# Mutating a minibinder against a Flavobacteriales lipid-binding protein

The target is a lipid-binding protein from Flavobacteriales, or possibly one domain of it: MKTNFVYTIFLFFSLFAFSQTNFDLEKSKVKWTGKKITNASHWGHINFTKADITFDGDAISTGNFIVDMTSISVDDISGGGKNRLENHLKDDDFFSVDKFNNAELEILEKSEMIDNKYLIEANLTIKGITNPITFEMTQVADDSYKAKLIFDRSKYDVQYRSGSFFENLGDRLILDDVELEVTLVK

The starting design is a helical minibinder of 69 residues: PPRSREEALDRGRRAIARIPEDSDPDDLRVRRDFMEALVEYARLARAAGVSRSEAQRLMLEEYNAFLSR

Computed backbone of the complex, before any changes:
Amino acid sequence: MKTNFVYTIFLFFSLFAFSQTNFDLEKSKVKWTGKKITNASHWGHINFTKADITFDGDAISTGNFIVDMTSISVDDISGGGKNRLENHLKDDDFFSVDKFNNAELEILEKSEMIDNKYLIEANLTIKGITNPITFEMTQVADDSYKAKLIFDRSKYDVQYRSGSFFENLGDRLILDDVELEVTLVK
Amino acid sequence: PPRSREEALDRGRRAIARIPEDSDPDDLRVRRDFMEALVEYARLARAAGVSRSEAQRLMLEEYNAFLSR
Repeated sequence: MKTNFVYTIFLFFSLFAFSQTNFDLEKSKVKWTGKKITNASHWGHINFTKADITFDGDAISTGNFIVDMTSISVDDISGGGKNRLENHLKDDDFFSVDKFNNAELEILEKSEMIDNKYLIEANLTIKGITNPITFEMTQVADDSYKAKLIFDRSKYDVQYRSGSFFENLGDRLILDDVELEVTLVK
Repeated sequence: PPRSREEALDRGRRAIARIPEDSDPDDLRVRRDFMEALVEYARLARAAGVSRSEAQRLMLEEYNAFLSR
């Protein structure tokens, strides 16, 4: 009877291996890269306001990430050019950040870790529009993860110089695919 | 409509095969397209009764094979 009670307690504790990680919002980063059809590019960052994963052992059970869209920066140039592009990204031609202050990613499916990798199925919300997205996340150290995502801005009504909304843009065309490199640090 | 687990998995493998074999696995757009095909594969497997964790294992096996090209 006592032996069975000990085994029951042990099994009960091993079934509750859930842990929530609140990532360090200052060490964790989102880097964006946008490109014209000519391969000319700009890049910068966006700050997290929430970055949380609930683990079940090594598996990801849930996760929720929020970025402050008013924090979007252009970091490959300086001075007036930087300021003009940052302001343009924040206005109604792009992300309308006064109306849509946040973007959000919510992990939809439990994801198993294999070879330090997860394949993540999530919902991405930008400008109040939600679309599914799939991406790889890799554990690169005990306390850190990296992910690379590509989203199609035209599915979020980001129209400026988009071939999905306008014809005959020529060399002015800005690619619809936006590349994100995410670093998460505990 | 697939009538068996094996038929569903075969349809899933055909979805993956639409990604050209000479594609560069380091190209992020190729990776995105391959991952989208993997999601379709997993959906077909789950519809045929494969468990969620087994379907995800199948996806990751195919993804690792793709990366090894």

The site lies mostly on the target's strands, where nonpolar Leu119, Pro132, Ile133, Phe135 and Ile150 mix with acidic Glu121, Glu136, Asp177 and Glu179. It also takes in a loop running from Leu108 to Ile114, and Lys155 on a helix.

All structures and binding effects described here are predicted by computation, not measured. Each step makes a mutation in the parent, the best design so far, and is judged against it.

## Step 1: Leu28Thr

Leu28Thr, in binder helix 2, ranks worse than the starting design. Threonine offers less nonpolar surface than leucine, but neither design has a reliable placement on the target, so no particular contact explains the result.

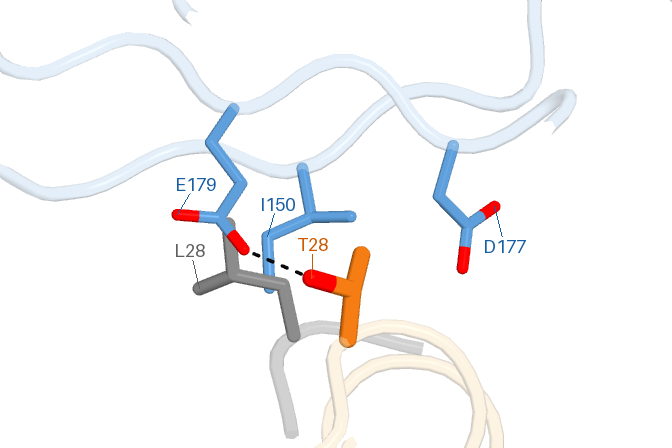
Leu28Thr with the parent overlaid on the new pose: old side chain in gray, new in orange, and target Ile150, Asp177 and Glu179 in blue. Throughout, dashed lines are the polar contacts of just the one model drawn; the text counts only contacts that most of the models share.

## Step 2: Tyr63Lys

With Tyr63Lys in helix 3, the design is less likely to bind, by the model. An aromatic ring gives way to a flexible, positive chain. The pose stays uncertain, leaving open which of these changes matters.

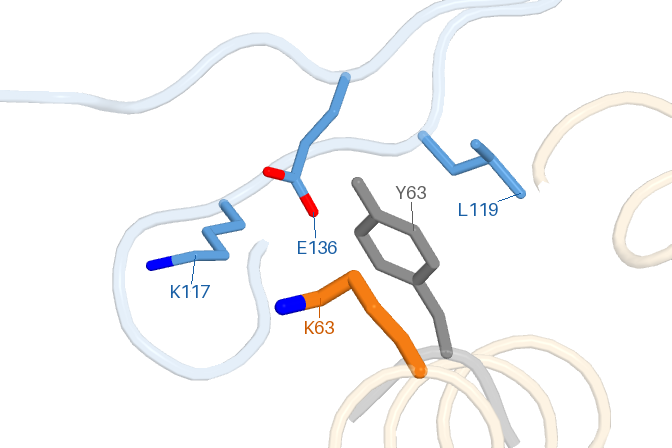
Tyr63Lys with target Lys117, Leu119 and Glu136.

## Step 3: Arg52His

Arg52His, also in helix 3, ranks about level with the parent and is not kept. A shorter, mostly neutral side chain seems tolerated here, though there are no dependable contacts to compare.

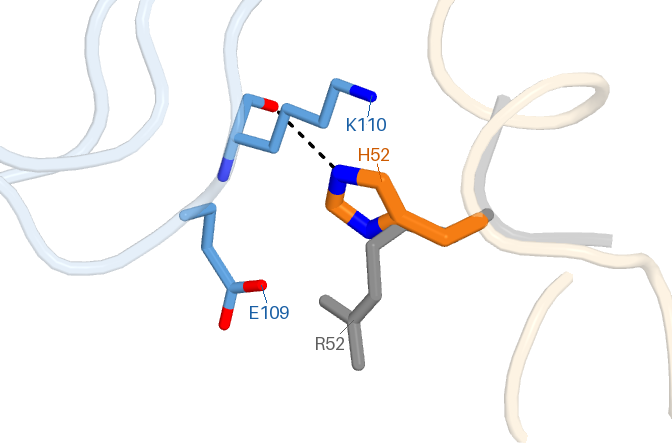
Arg52His with target Glu109 and Lys110.

## Step 4: Met35Ser

Met35Ser, in helix 2, is computed to be unfavorable. Serine is small and a poorer helix former than methionine. Either property could contribute, but the unsettled pose cannot distinguish them.

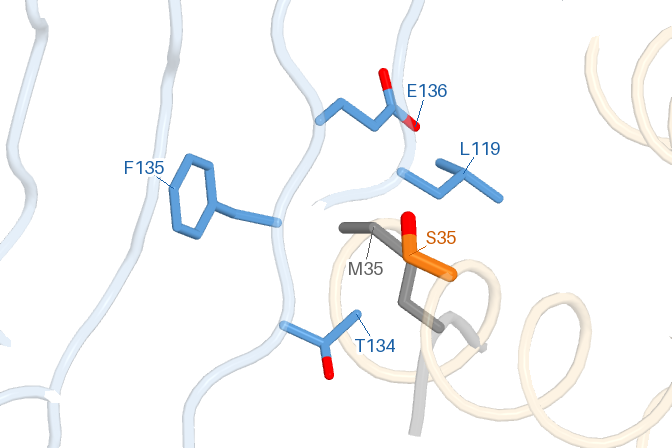
Met35Ser with target Leu119, Thr134, Phe135 and Glu136.

## Step 5: Tyr63His

Tyr63His leaves the ranking essentially unchanged, so tyrosine stays. Histidine retains a flat, polar ring that lysine lacks, which may be why it is tolerated. With the binder's placement still in doubt, this inference rests on chemistry alone.

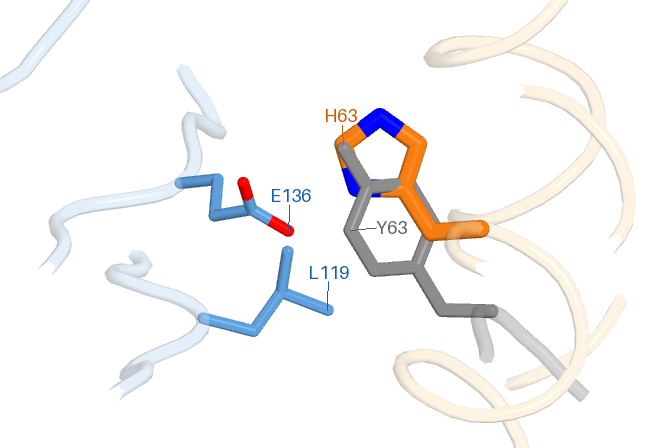
Tyr63His with target Leu119 and Glu136.

## Step 6: Arg31Ala

The design ranks worse with Arg31Ala. Trimming this helix 2 side chain to a methyl group removes both charge and reach, although no target partner can be assigned in either design.

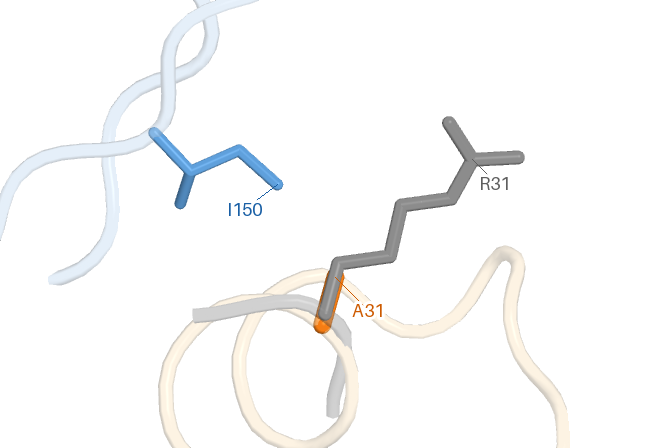
Arg31Ala with target Ile150, the parent superimposed on the new pose.

## Step 7: Arg52Tyr

Arg52Tyr makes binding less likely, by the model. A bulky, neutral ring replaces a flexible cation, and the binder still finds no well-defined position.

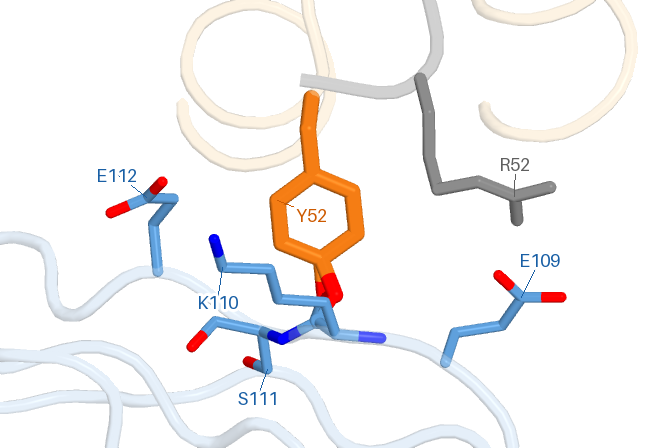
Arg52Tyr with target Glu109, Lys110, Ser111 and Glu112.

## Step 8: Arg57Pro

Arg57Pro makes no appreciable difference to the ranking and is set aside. Proline usually disrupts helices, and the uncertain poses do not explain its tolerance in helix 3.

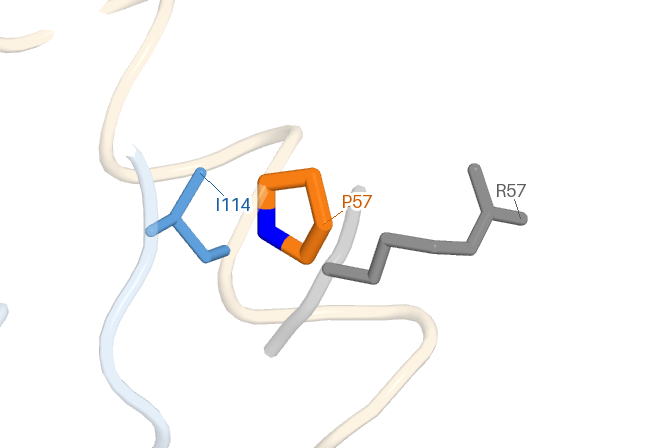
Arg57Pro with target Ile114.

## Step 9: Arg52Trp

Arg52Trp ranks worse. Tryptophan and tyrosine both fare poorly where the smaller histidine is tolerated, suggesting that large rings are unsuitable at binder position 52. No trustworthy contacts are available to confirm this.

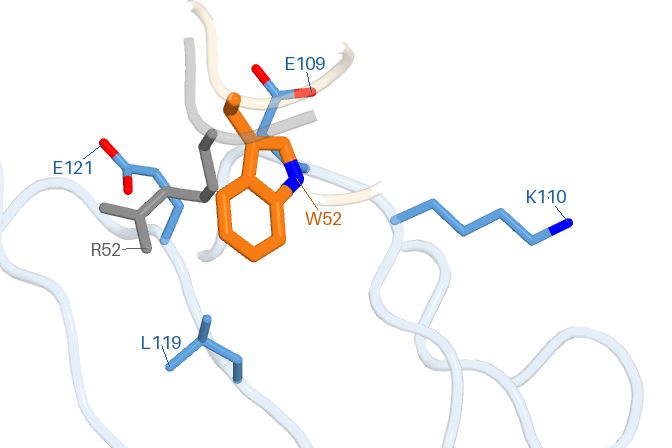
Arg52Trp with target Glu109, Lys110, Leu119 and Glu121, the parent overlaid on the new pose.

## Step 10: Val39Met

In helix 2, Val39Met is computed to be unfavorable. Both residues are nonpolar, so methionine's extra length may be the problem, but neither pose is secure enough to show a misfit.

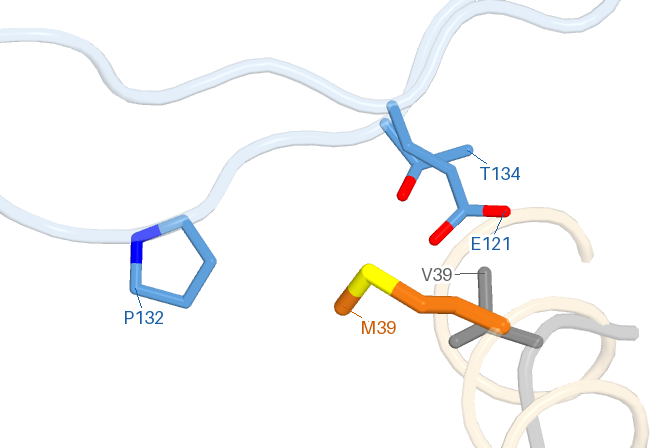
Val39Met with target Glu121, Pro132 and Thr134.

## Step 11: Arg29Leu

Arg29Leu gives a design less likely to bind, by the model, and the starting sequence remains the parent. As with Arg31Ala, helix 2 loses a positive charge that could suit an acidic site, though the binding geometry is unresolved.

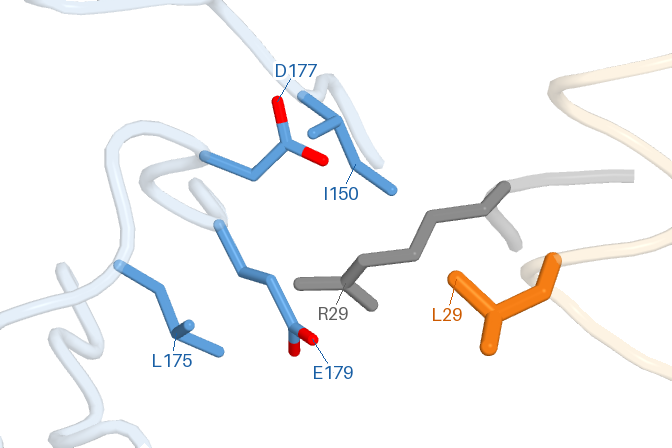
Arg29Leu with target Ile150, Leu175, Asp177 and Glu179.

## Step 12: Gln56Arg

Gln56Arg, in helix 3, ranks better and is carried forward. Where the glutamine design has no reliable pose, this one has definite contacts. Binder Arg56 forms a salt bridge with target Glu121 and hydrogen bonds to target Ser111 and the backbone of Lys110 and Leu119.

Arginine reaches farther than glutamine, and its charged tip can donate hydrogen bonds in several directions. Engaging loop and strand together plausibly helps fix the binder in place.

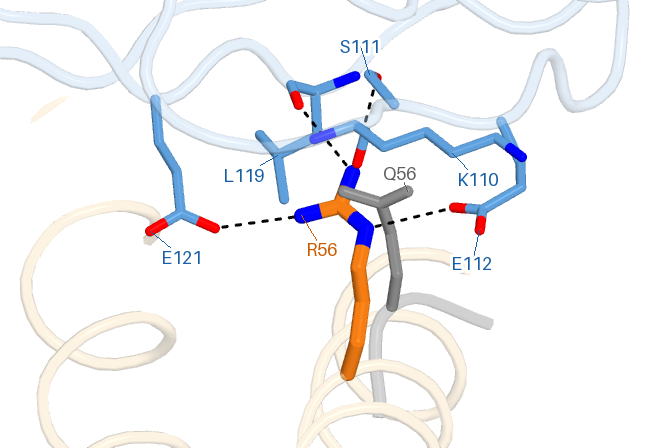
Gln56Arg with target Lys110, Ser111, Glu112, Leu119 and Glu121.

## Step 13: Arg52Glu

With Arg52Glu, the modelled interface deteriorates. In the new parent, binder Arg52 forms a salt bridge with Glu109 on the target loop. Glutamate instead puts a negative charge beside that same residue, probably turning attraction into repulsion.

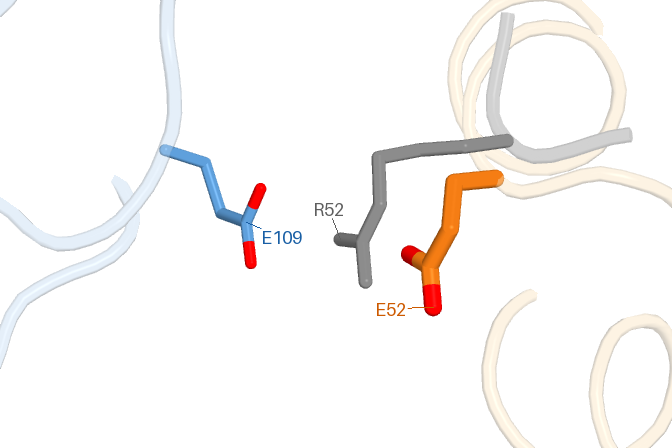
Arg52Glu with target Glu109.

## Step 14: Met35Asn

Met35Asn ranks much like the parent and is not adopted. Methionine rests against target Leu119, Thr134 and Phe135, while asparagine keeps only Leu119 and Thr134. Elsewhere, binder Arg31 gains packing against target Glu136, and binder Leu60 loses touch with target Leu119.

These shifts may offset one another. Asparagine may also fill space that serine cannot, although the two mutations have different parents.

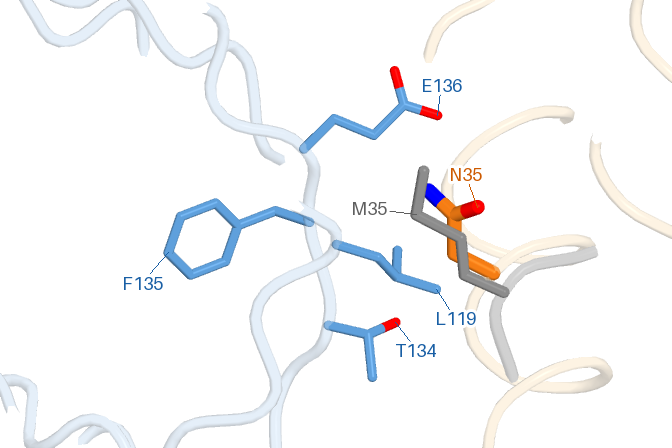
Met35Asn with target Leu119, Thr134, Phe135 and Glu136.

## Step 15: Tyr63Arg

Tyr63Arg is computed to be unfavorable. Tyrosine lies against target Leu119 and Glu136 and hydrogen bonds to the latter. Arginine makes a salt bridge with Glu136 but leaves Leu119 for target Lys117. Meanwhile, binder Arg56 comes against target Glu112 and loses its hydrogen bonds to Ser111 and the Lys110 and Leu119 backbone.

The new salt bridge apparently does not repay these losses. Together with the lysine and histidine results, this suggests that a polar ring serves position 63 better than a positive chain.

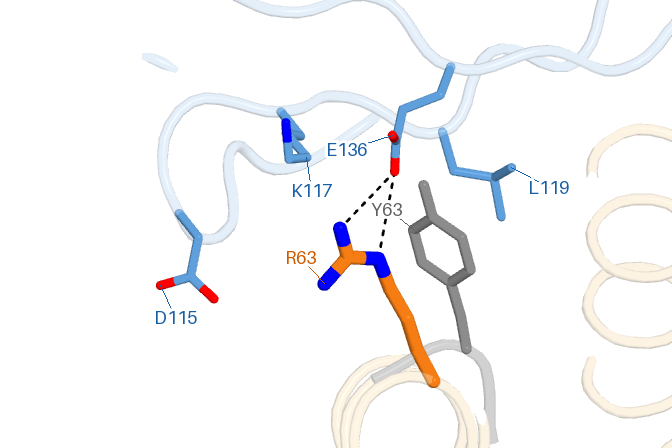
Tyr63Arg with target Asp115, Lys117, Leu119 and Glu136.

## Step 16: Ala55Lys

With Ala55Lys in helix 3, the modelled interface improves greatly, and the mutation is kept. Alanine makes no consistent contact with the target, whereas lysine forms salt bridges with target Glu109 and Glu121. Its length and charge likely put an idle position to work between the acidic loop and strand.

Other contacts shift too. Binder Glu36 gains a salt bridge with target Lys155, binder Val39 meets target Pro132, and binder Arg52 hydrogen bonds to the backbone of target Leu108. Binder Arg56 gives up its hydrogen bonds to target Ser111 and the Lys110 backbone. Some of the benefit may therefore come from a wider adjustment of the fit.

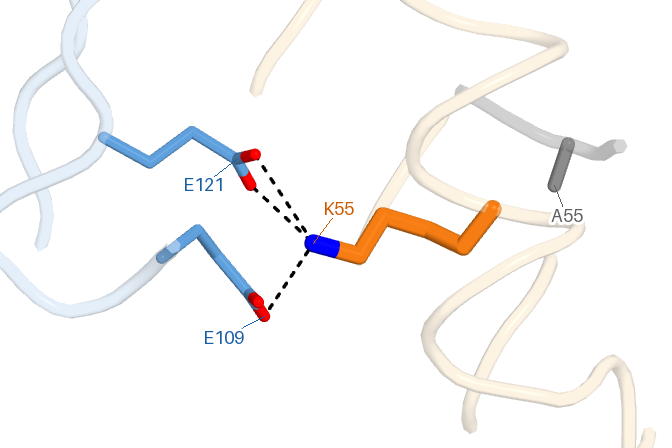
Ala55Lys with target Glu109 and Glu121.

## The final design: Ala55Lys/Gln56Arg

The best design carries Ala55Lys/Gln56Arg, ranks far better than the start and has a confidently predicted interface: PPRSREEALDRGRRAIARIPEDSDPDDLRVRRDFMEALVEYARLARAAGVSRSEKRRLMLEEYNAFLSR

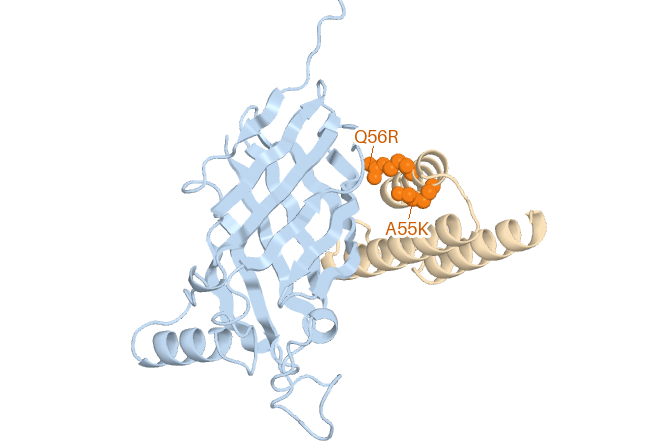
The final complex, with the target in pale blue, the binder in pale orange and the Ala55Lys/Gln56Arg side chains as orange spheres.

## What this target wants from a binder

The predictions chiefly favor long, positive side chains on helix 3. Binder Arg52, Lys55 and Arg56 pair with the target's acidic patch of Glu109, Glu112 and Glu121, and the arginines also hydrogen bond to its backbone. Farther along, binder Met59 packs against target Glu121 and binder Leu60 against target Leu119. Position 63 favors a polar ring, with tyrosine spanning target Leu119 and Glu136.

On helix 2, the favored design combines nonpolar packing with complementary charge. Binder Leu28 rests on target Lys148, Ile150 and Glu179, binder Met35 on target Leu119, Thr134 and Phe135, binder Leu38 on target Leu119, and the compact binder Val39 on target Pro132 and Ile133. Salt bridges join binder Arg29 and Arg32 to target Asp177, binder Arg31 to target Glu136, and binder Glu36 to target Lys155. Binder positions 32, 36, 38, 59 and 60 are untested, so their roles rest on modelled contacts alone.

The predictions argue against a negative charge at binder position 52 and a flexible positive chain at 63. In the starting design, where the pose is uncertain, they also disfavor large rings at 52, threonine at 28, serine at 35, methionine at 39, and the nonpolar replacements tried for Arg29 and Arg31.